Student: Which surface does this antibody Fv cover on its target, an anti-sigma factor antagonist from Amycolatopsis?

The target sequence, possibly a single domain, is: MTGVPLLGPDPDEPLAGPREDLVVSVRAIEGAQVLTVEGTVDIRTAARLSEAVTEVMARRPARVVIDLTAVDFLASAGLHVLLVAQHAAGEHTLLRVVATGPSLRSLSLTALDEVLAVYPTLSDATGS

The starting antibody is: VH: EVQLQESGTELVKPGASVKISCKASGYTYTYSTIHWVKQRPEQGLEWIGYIQEVDDDIKYNEKFKVKATLTADQSSSTAYMQLNSLTSEDSAVYFCKRVITDGEPRIYWGQGTTLTVSS VL: DIELTQSPSSLSASLGGKVTITCKASQDIDGYIGWYQHKPGKGPRLLIHYASYLQPGIPSRFRGSGSGRDYSFSISNLEGGDIATYYCLQYHDGRTFGGGTKLEIK

This is the structural model for those sequences.
């Protein structure tokens, strides 16, 4: 007779964790809009970063700073968000990136340190 | 203005080692990444690796991992590449490239070091 | 171990003309490709990054396009100052240069 117990899919198991690995917060510091990014930026989380950056850029601020110093892992999807942000900034928004350690290594490995204005500290990036 | 000064011409025997240099002048900040590139007429350009001046983060092209050793002396703004166990395949022009990451991107290239390995 | 096959290895063209150089990767590189101009006695200069984005100060007569494994670079309205060797460089995984294209203008 039939009656093979079937294991149903468990749709929640692998997907819930990765979305909680990225925090993006926005604050104004000395005339700049500062996005502080914490955790992992990869294919699963990059959309959240992209949404935050797009929202800030839509306001056409004079300066935007993306602080990556608390990013433990920055994958190609996250790098793409930064490239798009640089292009969207155009002539009207000055985009600056703060990167050290793992985030700076990712930029150097992919040559984005040759394209983006990269600063070693937030205070350097928020200064004139 | 920032200028990069490399070693000039190096004539060495097979089996020896050589250490070539890339010194920056006119530069007041220490945040940079130094890349090395090999050029041979028939082979074009090959990326060797980079070293980040401040924290000694180093990445090698796998092909050069045993052949090359990258170091930097932050106090003199000089990067070095040592090439070991030289053979005729190491005869080439070696360029350094410095990427400065303390503001808007600034990228400088050295003039090249010509290395000849000959008996 | 990503290989780039750059074609052609040399080109001859007229002032005011247009040339196109291609670069094919051995695997998908997701647009992580740059185009460099290299003149004798100077270091290579980055013209285009991430397949199609011009560096600041580079005229729009330089263009890049492509996706996946297949990428193109073109120069319109050629000038004498464009005489150089051009290289593609992938930076998806490690860094690999194409074989180069030597451009002459007759």
């Amino acid at each position: 007779m039939t009656g093979v117990p079937l294991l149903g899919p468990d749709p929640d198991e692998p997907l819930a964790g990765p979305r909680e690995d990225l925090v993006v917060s926005v604050r104004a510091i000395e005339g700049a809009q500062v996005l502080t990014v914490e955790g992992t930026v990869d294919i699963r989380t990059a959309a959240r970063l992209s949404e935050a950056v797009t929202e800030v850029m839509a306001r056409r601020p004079a300066r935007v700073v993306i602080d990556l110093t608390a990013v433990d892992f920055l994958a190609s999807a996250g790098l793409h968000v930064l490239l798009v942000a640089q292009h969207a900034a155009g002539e009207h928004t000055l985009l600056r990136v703060v990167a050290t350690g793992p985030s700076l290594r990712s930029l150097s490995l992919t040559a984005l340190d040759e394209v983006l204005a990269v600063y070693p500290t937030l205070s350097d990036a928020t200064g004139s | 203005e920032v200028q990069l000064q490399e070693s000039g011409t190096e004539l060495v025997k097979p089996g020896a080692s050589v250490k070539i240099s890339c010194k920056a002048s006119g530069y007041t900040y220490t945040y940079s990444t130094i890349h090395w590139v090999k050029q041979r007429p028939e082979q074009g350009l090959e990326w060797i690796g980079y070293i980040q001046e401040v924290d000694d983060d180093i990445k090698y092209n796998e092909k050069f991992k045993v052949k090359a050793t990258l170091t930097a002396d932050q106090s003199s703004s000089t990067a070095y590449m040592q090439l070991n166990s030289l053979t005729s395949e190491d005869s080439a022009v070696y360029f350094c490239k410095r990427v400065i990451t303390d503001g808007e991107p600034r990228i400088y290239w050295g003039q090249g070091t010509t290395l000849t390995v000959s008996s | 171990d990503i290989e780039l096959t750059q074609s052609p290895s040399s080109l001859s063209a007229s002032l005011g003309g247009k040339v196109t150089i291609t670069c094919k990767a051995s695997q998908d590189i997701d647009g992580y490709i740059g185009w460099y101009q290299h003149k004798p006695g100077k270091g290579p200069r980055l013209l285009i990054h991430y397949a199609s984005y011009l560096q600041p100060g580079i005229p729009s007569r330089f263009r890049g396009s492509g996706s996946g494994r297949d990428y193109s670079f073109s120069i319109s309205n050629l000038e004498g100052g464009d005489i150089a060797t051009y290289y593609c460089l992938q930076y998806h995984d490690g860094r690999t240069f194409g074989g180069g294209t030597k451009l002459e203008i007759k």

Tutor: It covers the helix bearing Ser76, His80, Leu83 and His87, and the helices and loops from Leu104 to Pro120. Every structure and outcome here comes from computational prediction rather than measurement. H: and L: mark the binder's heavy and light chains, each numbered sequentially, and unprefixed residues belong to the target.

Student: What does H:V99Y + H:I107Y do to the starting design?

Tutor: It is predicted to bind far worse. In CDR-H3, H:Val99 originally rests against Asp113 and Glu114, and H:Ile107 against Glu114. The variant has no reliable placement on the target. Two aromatic rings may crowd this spot, but their effects cannot be separated.

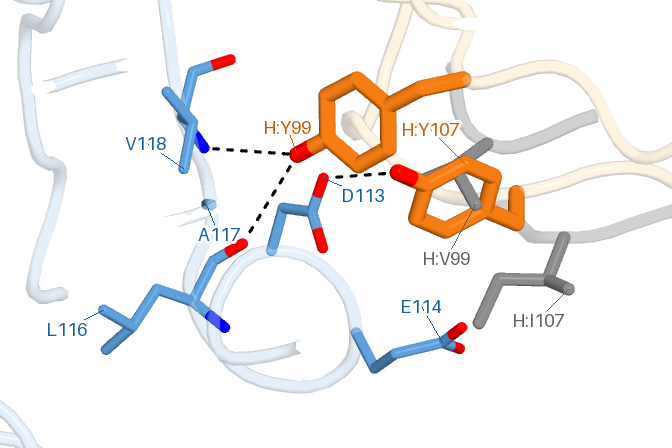
H:V99Y + H:I107Y near Asp113 and Glu114, with old side chains gray, new ones orange and target residues blue. Only one of the repeated predictions is pictured each time, with dashes for its possible hydrogen bonds; only those that persist from model to model count as bonds in the text.

Student: And H:G103Y?

Tutor: That gives a large predicted loss. H:Gly103, in CDR-H3, makes a backbone-to-backbone hydrogen bond with Val118, and with tyrosine the model cannot settle on a complex. Glycine allows backbone shapes that other residues find costly, which may help this pairing.

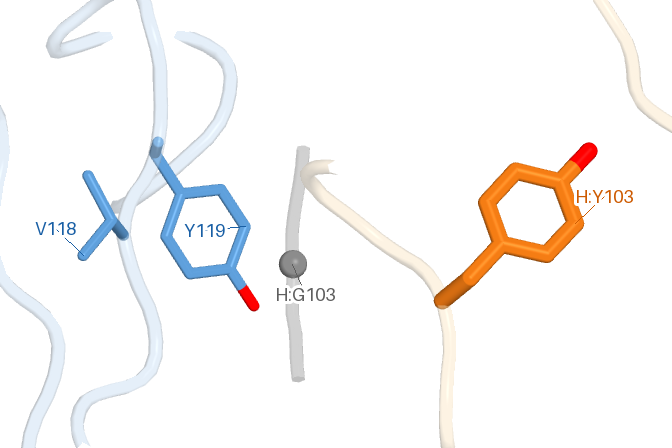
H:G103Y near Val118 and Tyr119, with the variant laid onto the earlier design's pose.

Student: What about a smaller side chain there, H:G103D?

Tutor: It also scores far below the start, with no dependable binding mode to replace the one that pairs with Val118. Aromatic bulk alone therefore seems an insufficient explanation.

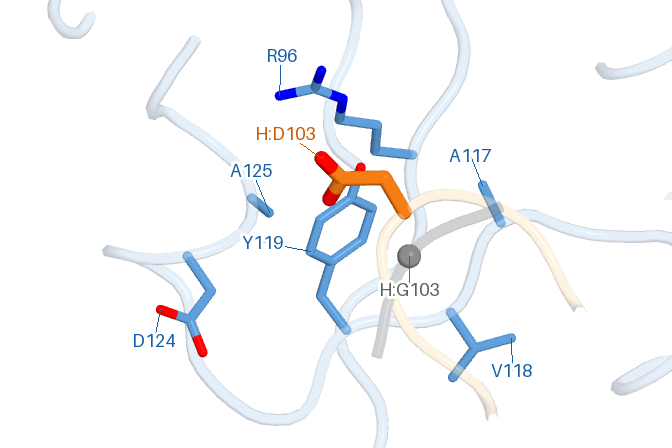
H:G103D near Arg96, Val118, Tyr119 and Asp124, with the variant superimposed on the earlier pose.

Student: How does H:T101I + L:Y32M fare?

Tutor: The pair is predicted to bind much worse. At the start, H:Thr101 in CDR-H3 only grazes Asp113 and Val118 through Pro120, while L:Tyr32 in CDR-L1 lies against Ser76 and hydrogen-bonds to its backbone. Both substitutions remove a hydroxyl, but the variant's placement is too uncertain to show which matters.

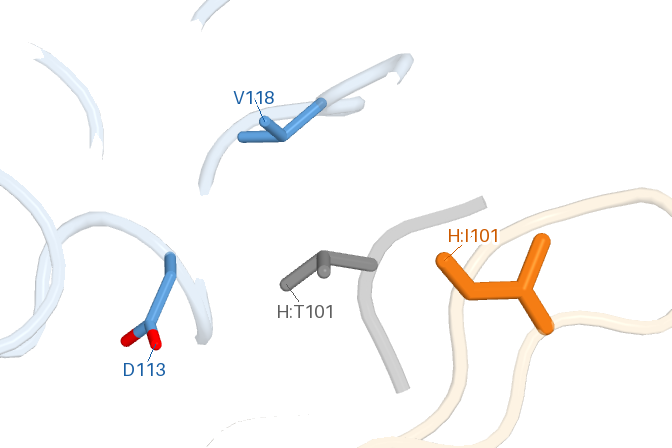
H:T101I near Asp113 and Val118, with the variant overlaid on the earlier pose.

Student: What happens with H:D102N + L:Y53F?

Tutor: This is a predicted gain and becomes the running best. In CDR-H3, H:Asn102 keeps the aspartate's backbone bond to Val118 and adds contact with Pro120. In CDR-L2, L:Phe53 touches Leu83 and His87 just as tyrosine does. Shedding a negative charge may suit this acidic stretch of the target, though neither substitution is isolated.

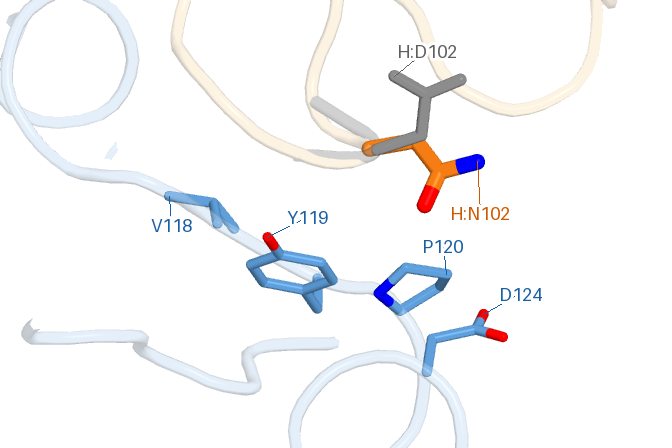
H:D102N beside Val118, Tyr119, Pro120 and Asp124.

Student: On that background, what does H:Y50F + H:G103R do?

Tutor: It scores about level, so neither is kept. H:Phe50 in CDR-H2 retains the tyrosine's contacts with Ser108 and Leu109. H:Arg103 loses the Val118 bond and finds no stable partner, and the loop's contacts with Glu114, Val115 and Pro120 thin out. However, H:Thr101 now bonds to the Val118 backbone, and H:Tyr31 reaches Leu104 and the Ala99 backbone. That rearrangement may compensate, so glycine is not indispensable in every setting.

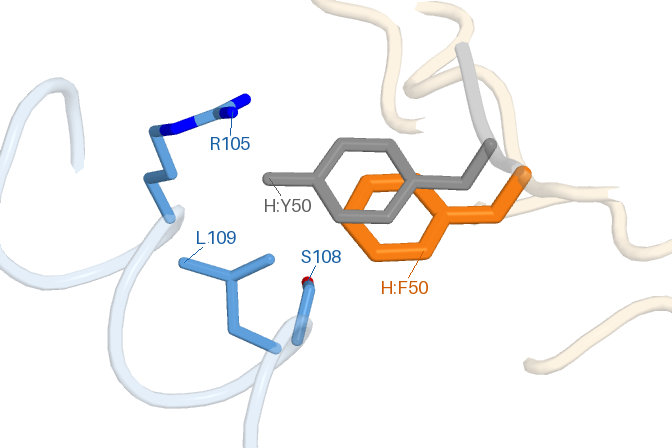
H:Y50F beside Arg105, Ser108 and Leu109.

Student: And the framework substitution L:H49I?

Tutor: Predicted binding is essentially unchanged, and histidine stays. It touches Val115, whereas isoleucine also reaches Ala111 and Leu112. A hydrophobic side chain suits that patch, yet the extra contact brings no clear benefit.

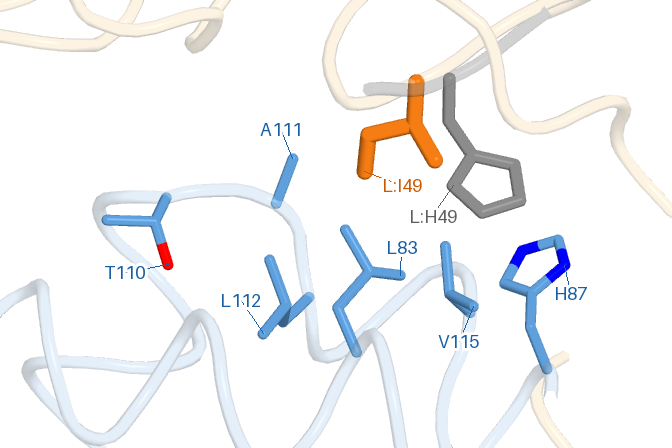
L:H49I near Ala111, Leu112 and Val115.

Student: What comes of H:T101N?

Tutor: It roughly ties with the running best and is set aside. Threonine sits against Asp113 and Val118, while the asparagine amide hydrogen-bonds to the backbones of Asp113, Leu116 and Val118. Meanwhile H:Asn102 loses its Val118 bond and Pro120 contact, and L:Arg95 loses a salt bridge to Glu114. The gains and losses appear to cancel.

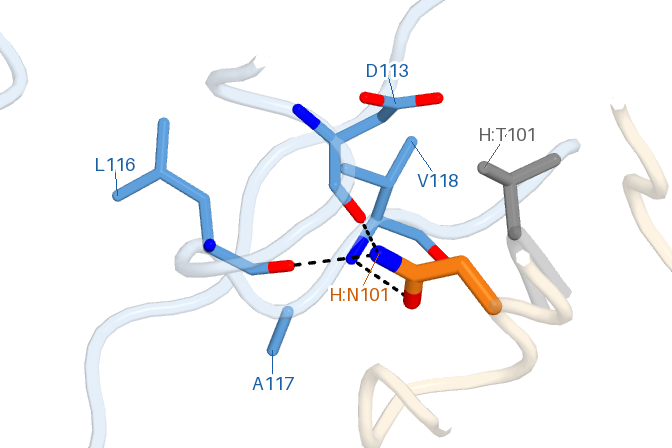
H:T101N beside Asp113, Leu116, Ala117 and Val118.

Student: How about H:D57R + L:F53T?

Tutor: The predicted loss is large. In the running best, H:Asp57 in CDR-H2 forms a salt bridge with Arg105, and L:Phe53 covers Leu83 and His87. Arginine would bring like charges together, and threonine offers less surface than a ring. Either could be responsible, since the variant yields no trustworthy complex to inspect.

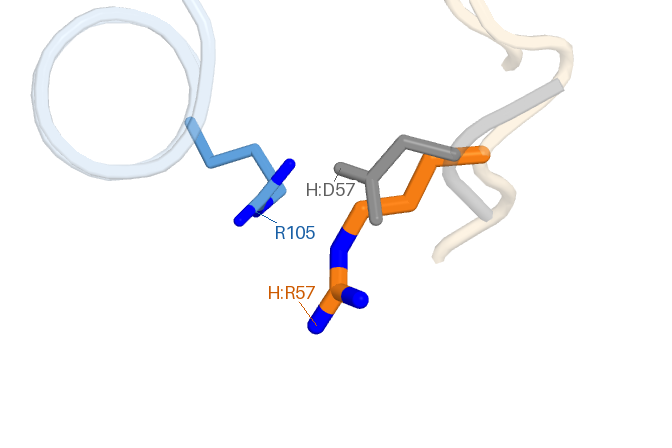
H:D57R near Arg105.

Student: What about H:Y50F + L:R95L?

Tutor: There is little predicted difference, so the running best stands. H:Phe50 again keeps Ser108 and Leu109. In CDR-L3, L:Arg95 bonds to the Ser108 backbone, touches Ala111 and pairs with Glu114, whereas leucine merely brushes Leu109. New contacts, from H:Asp55 to the Gly101 backbone and from H:Lys59 to Arg105, may offset that.

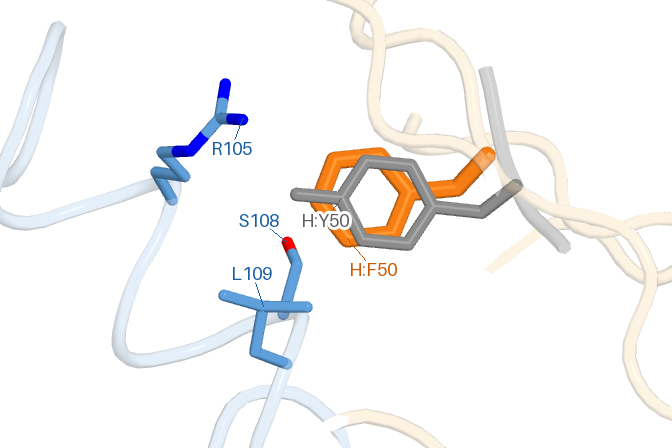
H:Y50F, from the variant also carrying L:R95L, near Arg105, Ser108 and Leu109.

Student: And H:D55E + L:F53Y?

Tutor: This variant is predicted to bind better, and both substitutions carry forward. H:Asp55 in CDR-H2 has no lasting contact in the running best, but the longer glutamate hydrogen-bonds to the Gly101 backbone. The restored L:Tyr53 meets Leu83 and His87 as phenylalanine does. Extra reach is a plausible explanation, although the pairing leaves the credit uncertain.

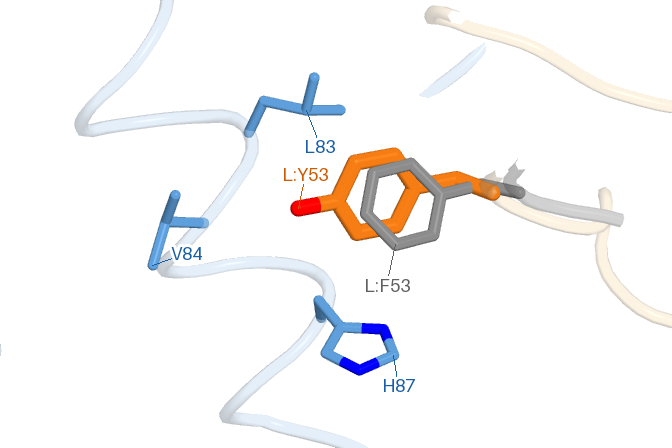
L:F53Y beside Leu83, Val84 and His87.

Student: What does H:N102V + H:G103D do?

Tutor: It scores below the new running best. Both positions lose their backbone bonds to Val118. Valine only skims Tyr119, and aspartate lies loosely near Leu94, Arg96, Ala117 and Tyr119. The H:Gln52 bond to Ser108, the H:Thr101 contact with Leu104 and the L:Arg95 salt bridge also disappear, suggesting that a disturbance at this loop tip spreads across the interface.

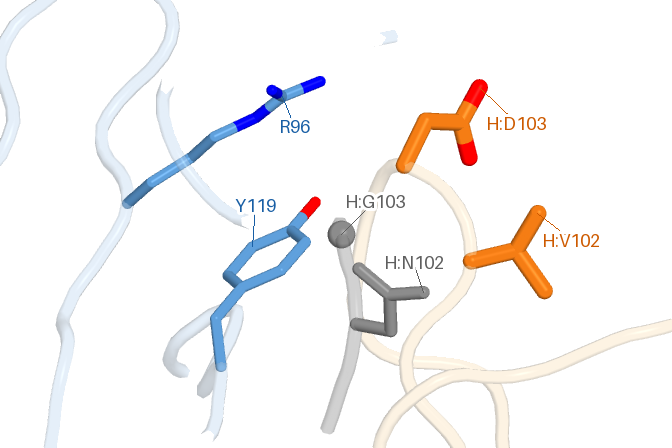
H:N102V + H:G103D near Arg96 and Tyr119, with the old binder laid onto the new pose.

Student: How does H:T101F + L:R95Q compare?

Tutor: It falls far below the running best, with no credible modelled placement. H:Thr101 nestles among Leu104, Asp113 and Val118, where a ring may not fit. Glutamine removes the charge that L:Arg95 offers Glu114. Since the variant with leucine there holds level, I suspect the phenylalanine more, but cannot isolate it.

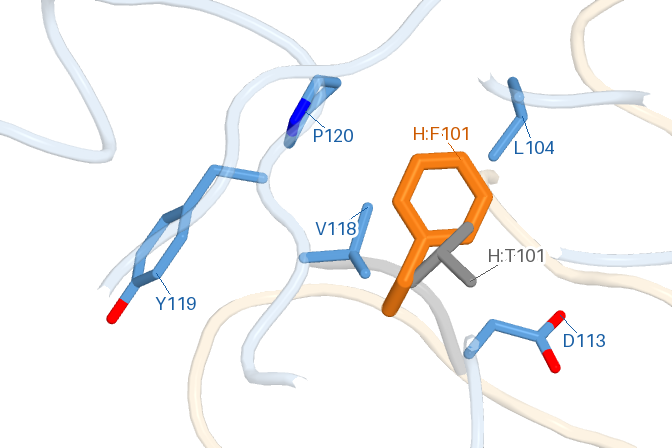
H:T101F near Leu104, Asp113, Val118, Tyr119 and Pro120.

Student: And H:V99H alone?

Tutor: That is a predicted loss. Histidine keeps the valine's contacts with Asp113 and Glu114 and adds a hydrogen bond to the Asp113 backbone. But H:Thr101 loses Leu104 and Val118, and H:Asn102 loses its Val118 bond. A larger side chain seems to displace the rest of the loop, which would also fit the earlier tyrosine variant.

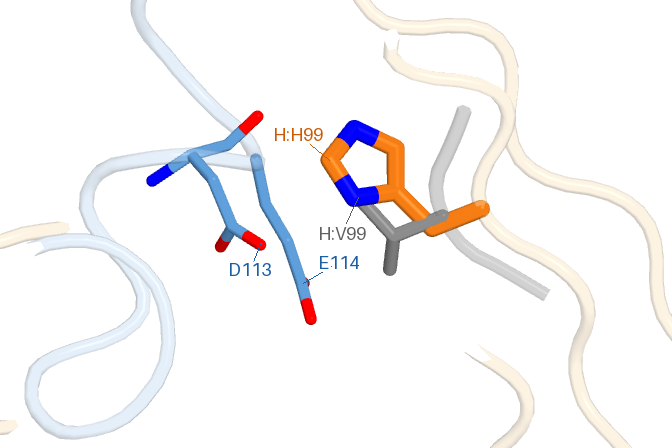
H:V99H beside Asp113 and Glu114.

Student: What happens with L:Y50E + L:Y53P?

Tutor: It is predicted to bind worse. In CDR-L2, L:Tyr50 hydrogen-bonds to His80 and lies against both it and Leu83, while glutamate keeps only Leu83. Proline gives up the L:Tyr53 contacts with Leu83 and His87. H:Thr101 also slips from Leu104, and L:Arg95 from Ala111. Broad rings probably cover this helix better, though proline could also distort the loop.

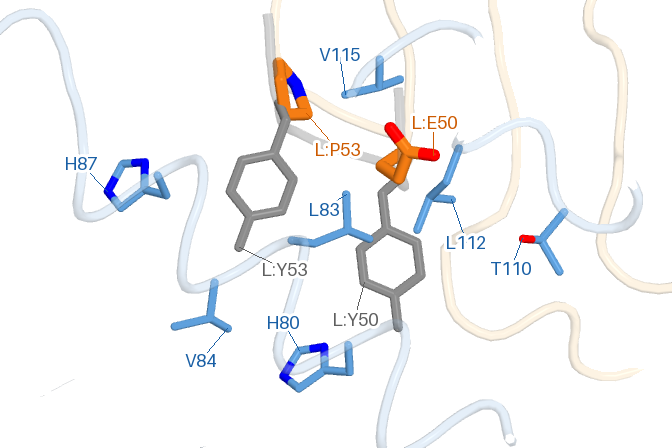
L:Y50E + L:Y53P near His80, Leu83 and His87.

Student: What about H:Y50E + L:Y91L?

Tutor: Its predicted binding is about the same, and it is not adopted. H:Glu50 replaces the ring's contact with Ser108 by a hydrogen bond and still touches Leu109. In CDR-L3, L:Leu91 preserves the tyrosine's contacts with Thr110 and Ala111. L:Tyr32 gains Leu79, while L:Arg95 loses Ala111 and Glu114. Neither replaced ring appears essential.

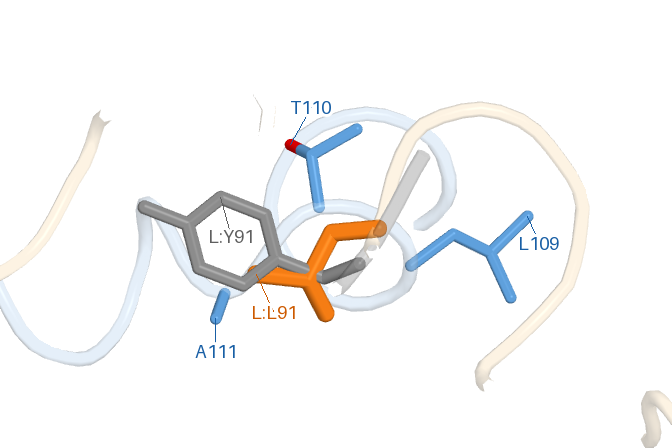
L:Y91L beside Leu109, Thr110 and Ala111.

Student: And L:Y32M by itself?

Tutor: It scores above the running best and is kept. Methionine gives up the tyrosine's hydrogen bond and contact with Ser76 but retains Thr110. L:Tyr50 gains Leu112 while losing its bond to His80, and L:Arg95 gains a bond to the Leu109 backbone while losing Ala111. A flexible side chain may let the light chain settle more closely. This also points to H:T101I as the trouble in the earlier pair, although the background differs.

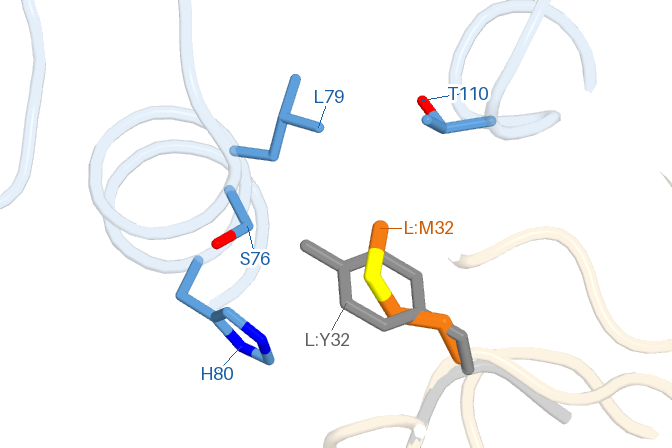
L:Y32M near Ser76, Leu79, His80 and Thr110.

Student: Which design is best overall?

Tutor: That last variant, which carries H:D55E + H:D102N + L:Y32M, with L:Tyr53 back as it began. It is predicted to bind far better than the start, and its interface is modelled with confidence.

Its sequence is: VH: EVQLQESGTELVKPGASVKISCKASGYTYTYSTIHWVKQRPEQGLEWIGYIQEVEDDIKYNEKFKVKATLTADQSSSTAYMQLNSLTSEDSAVYFCKRVITNGEPRIYWGQGTTLTVSS VL: DIELTQSPSSLSASLGGKVTITCKASQDIDGMIGWYQHKPGKGPRLLIHYASYLQPGIPSRFRGSGSGRDYSFSISNLEGGDIATYYCLQYHDGRTFGGGTKLEIK

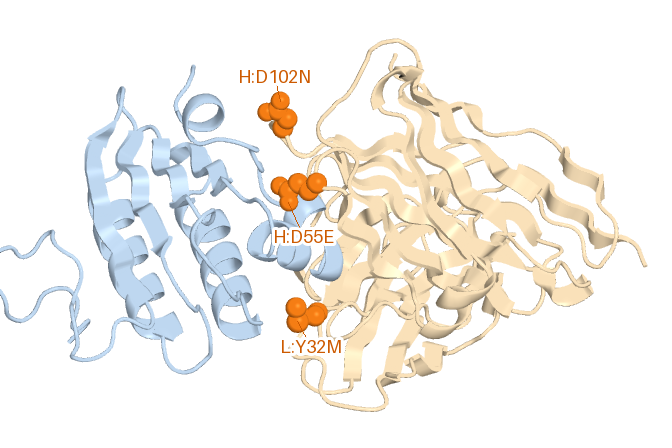
The whole final complex, with the target pale blue, the binder pale orange and side chains that differ from the start as orange spheres.

Student: So what does this target want from a binder?

Tutor: The predictions favor a CDR-H3 that pairs with the backbone of Val118, here through H:Asn102 and H:Gly103. Compact residues at H:99 and H:101 seem to support that fit, while H:Lys97 supplies a positive charge for Glu114 and H:Pro105 and H:Ile107 add nonpolar contact around it.

In CDR-H2, they favor acidic side chains, with H:Glu55 reaching the Gly101 backbone and H:Asp57 facing Arg105. On the light chain, they favor aromatic rings at L:50 and L:53 over Leu83 and His87, and flexible methionine at L:32 against Thr110. Positions H:50, L:49, L:91 and L:95 appear more forgiving.

They argue against rings at H:99 and against tyrosine or aspartate at H:103. With less certainty, because those substitutions come in pairs, they disfavor larger hydrophobic residues at H:101, a positive charge at H:57 and removing the CDR-L2 rings. Above all, avoid adding a local contact at the cost of the loop's pairing with Val118.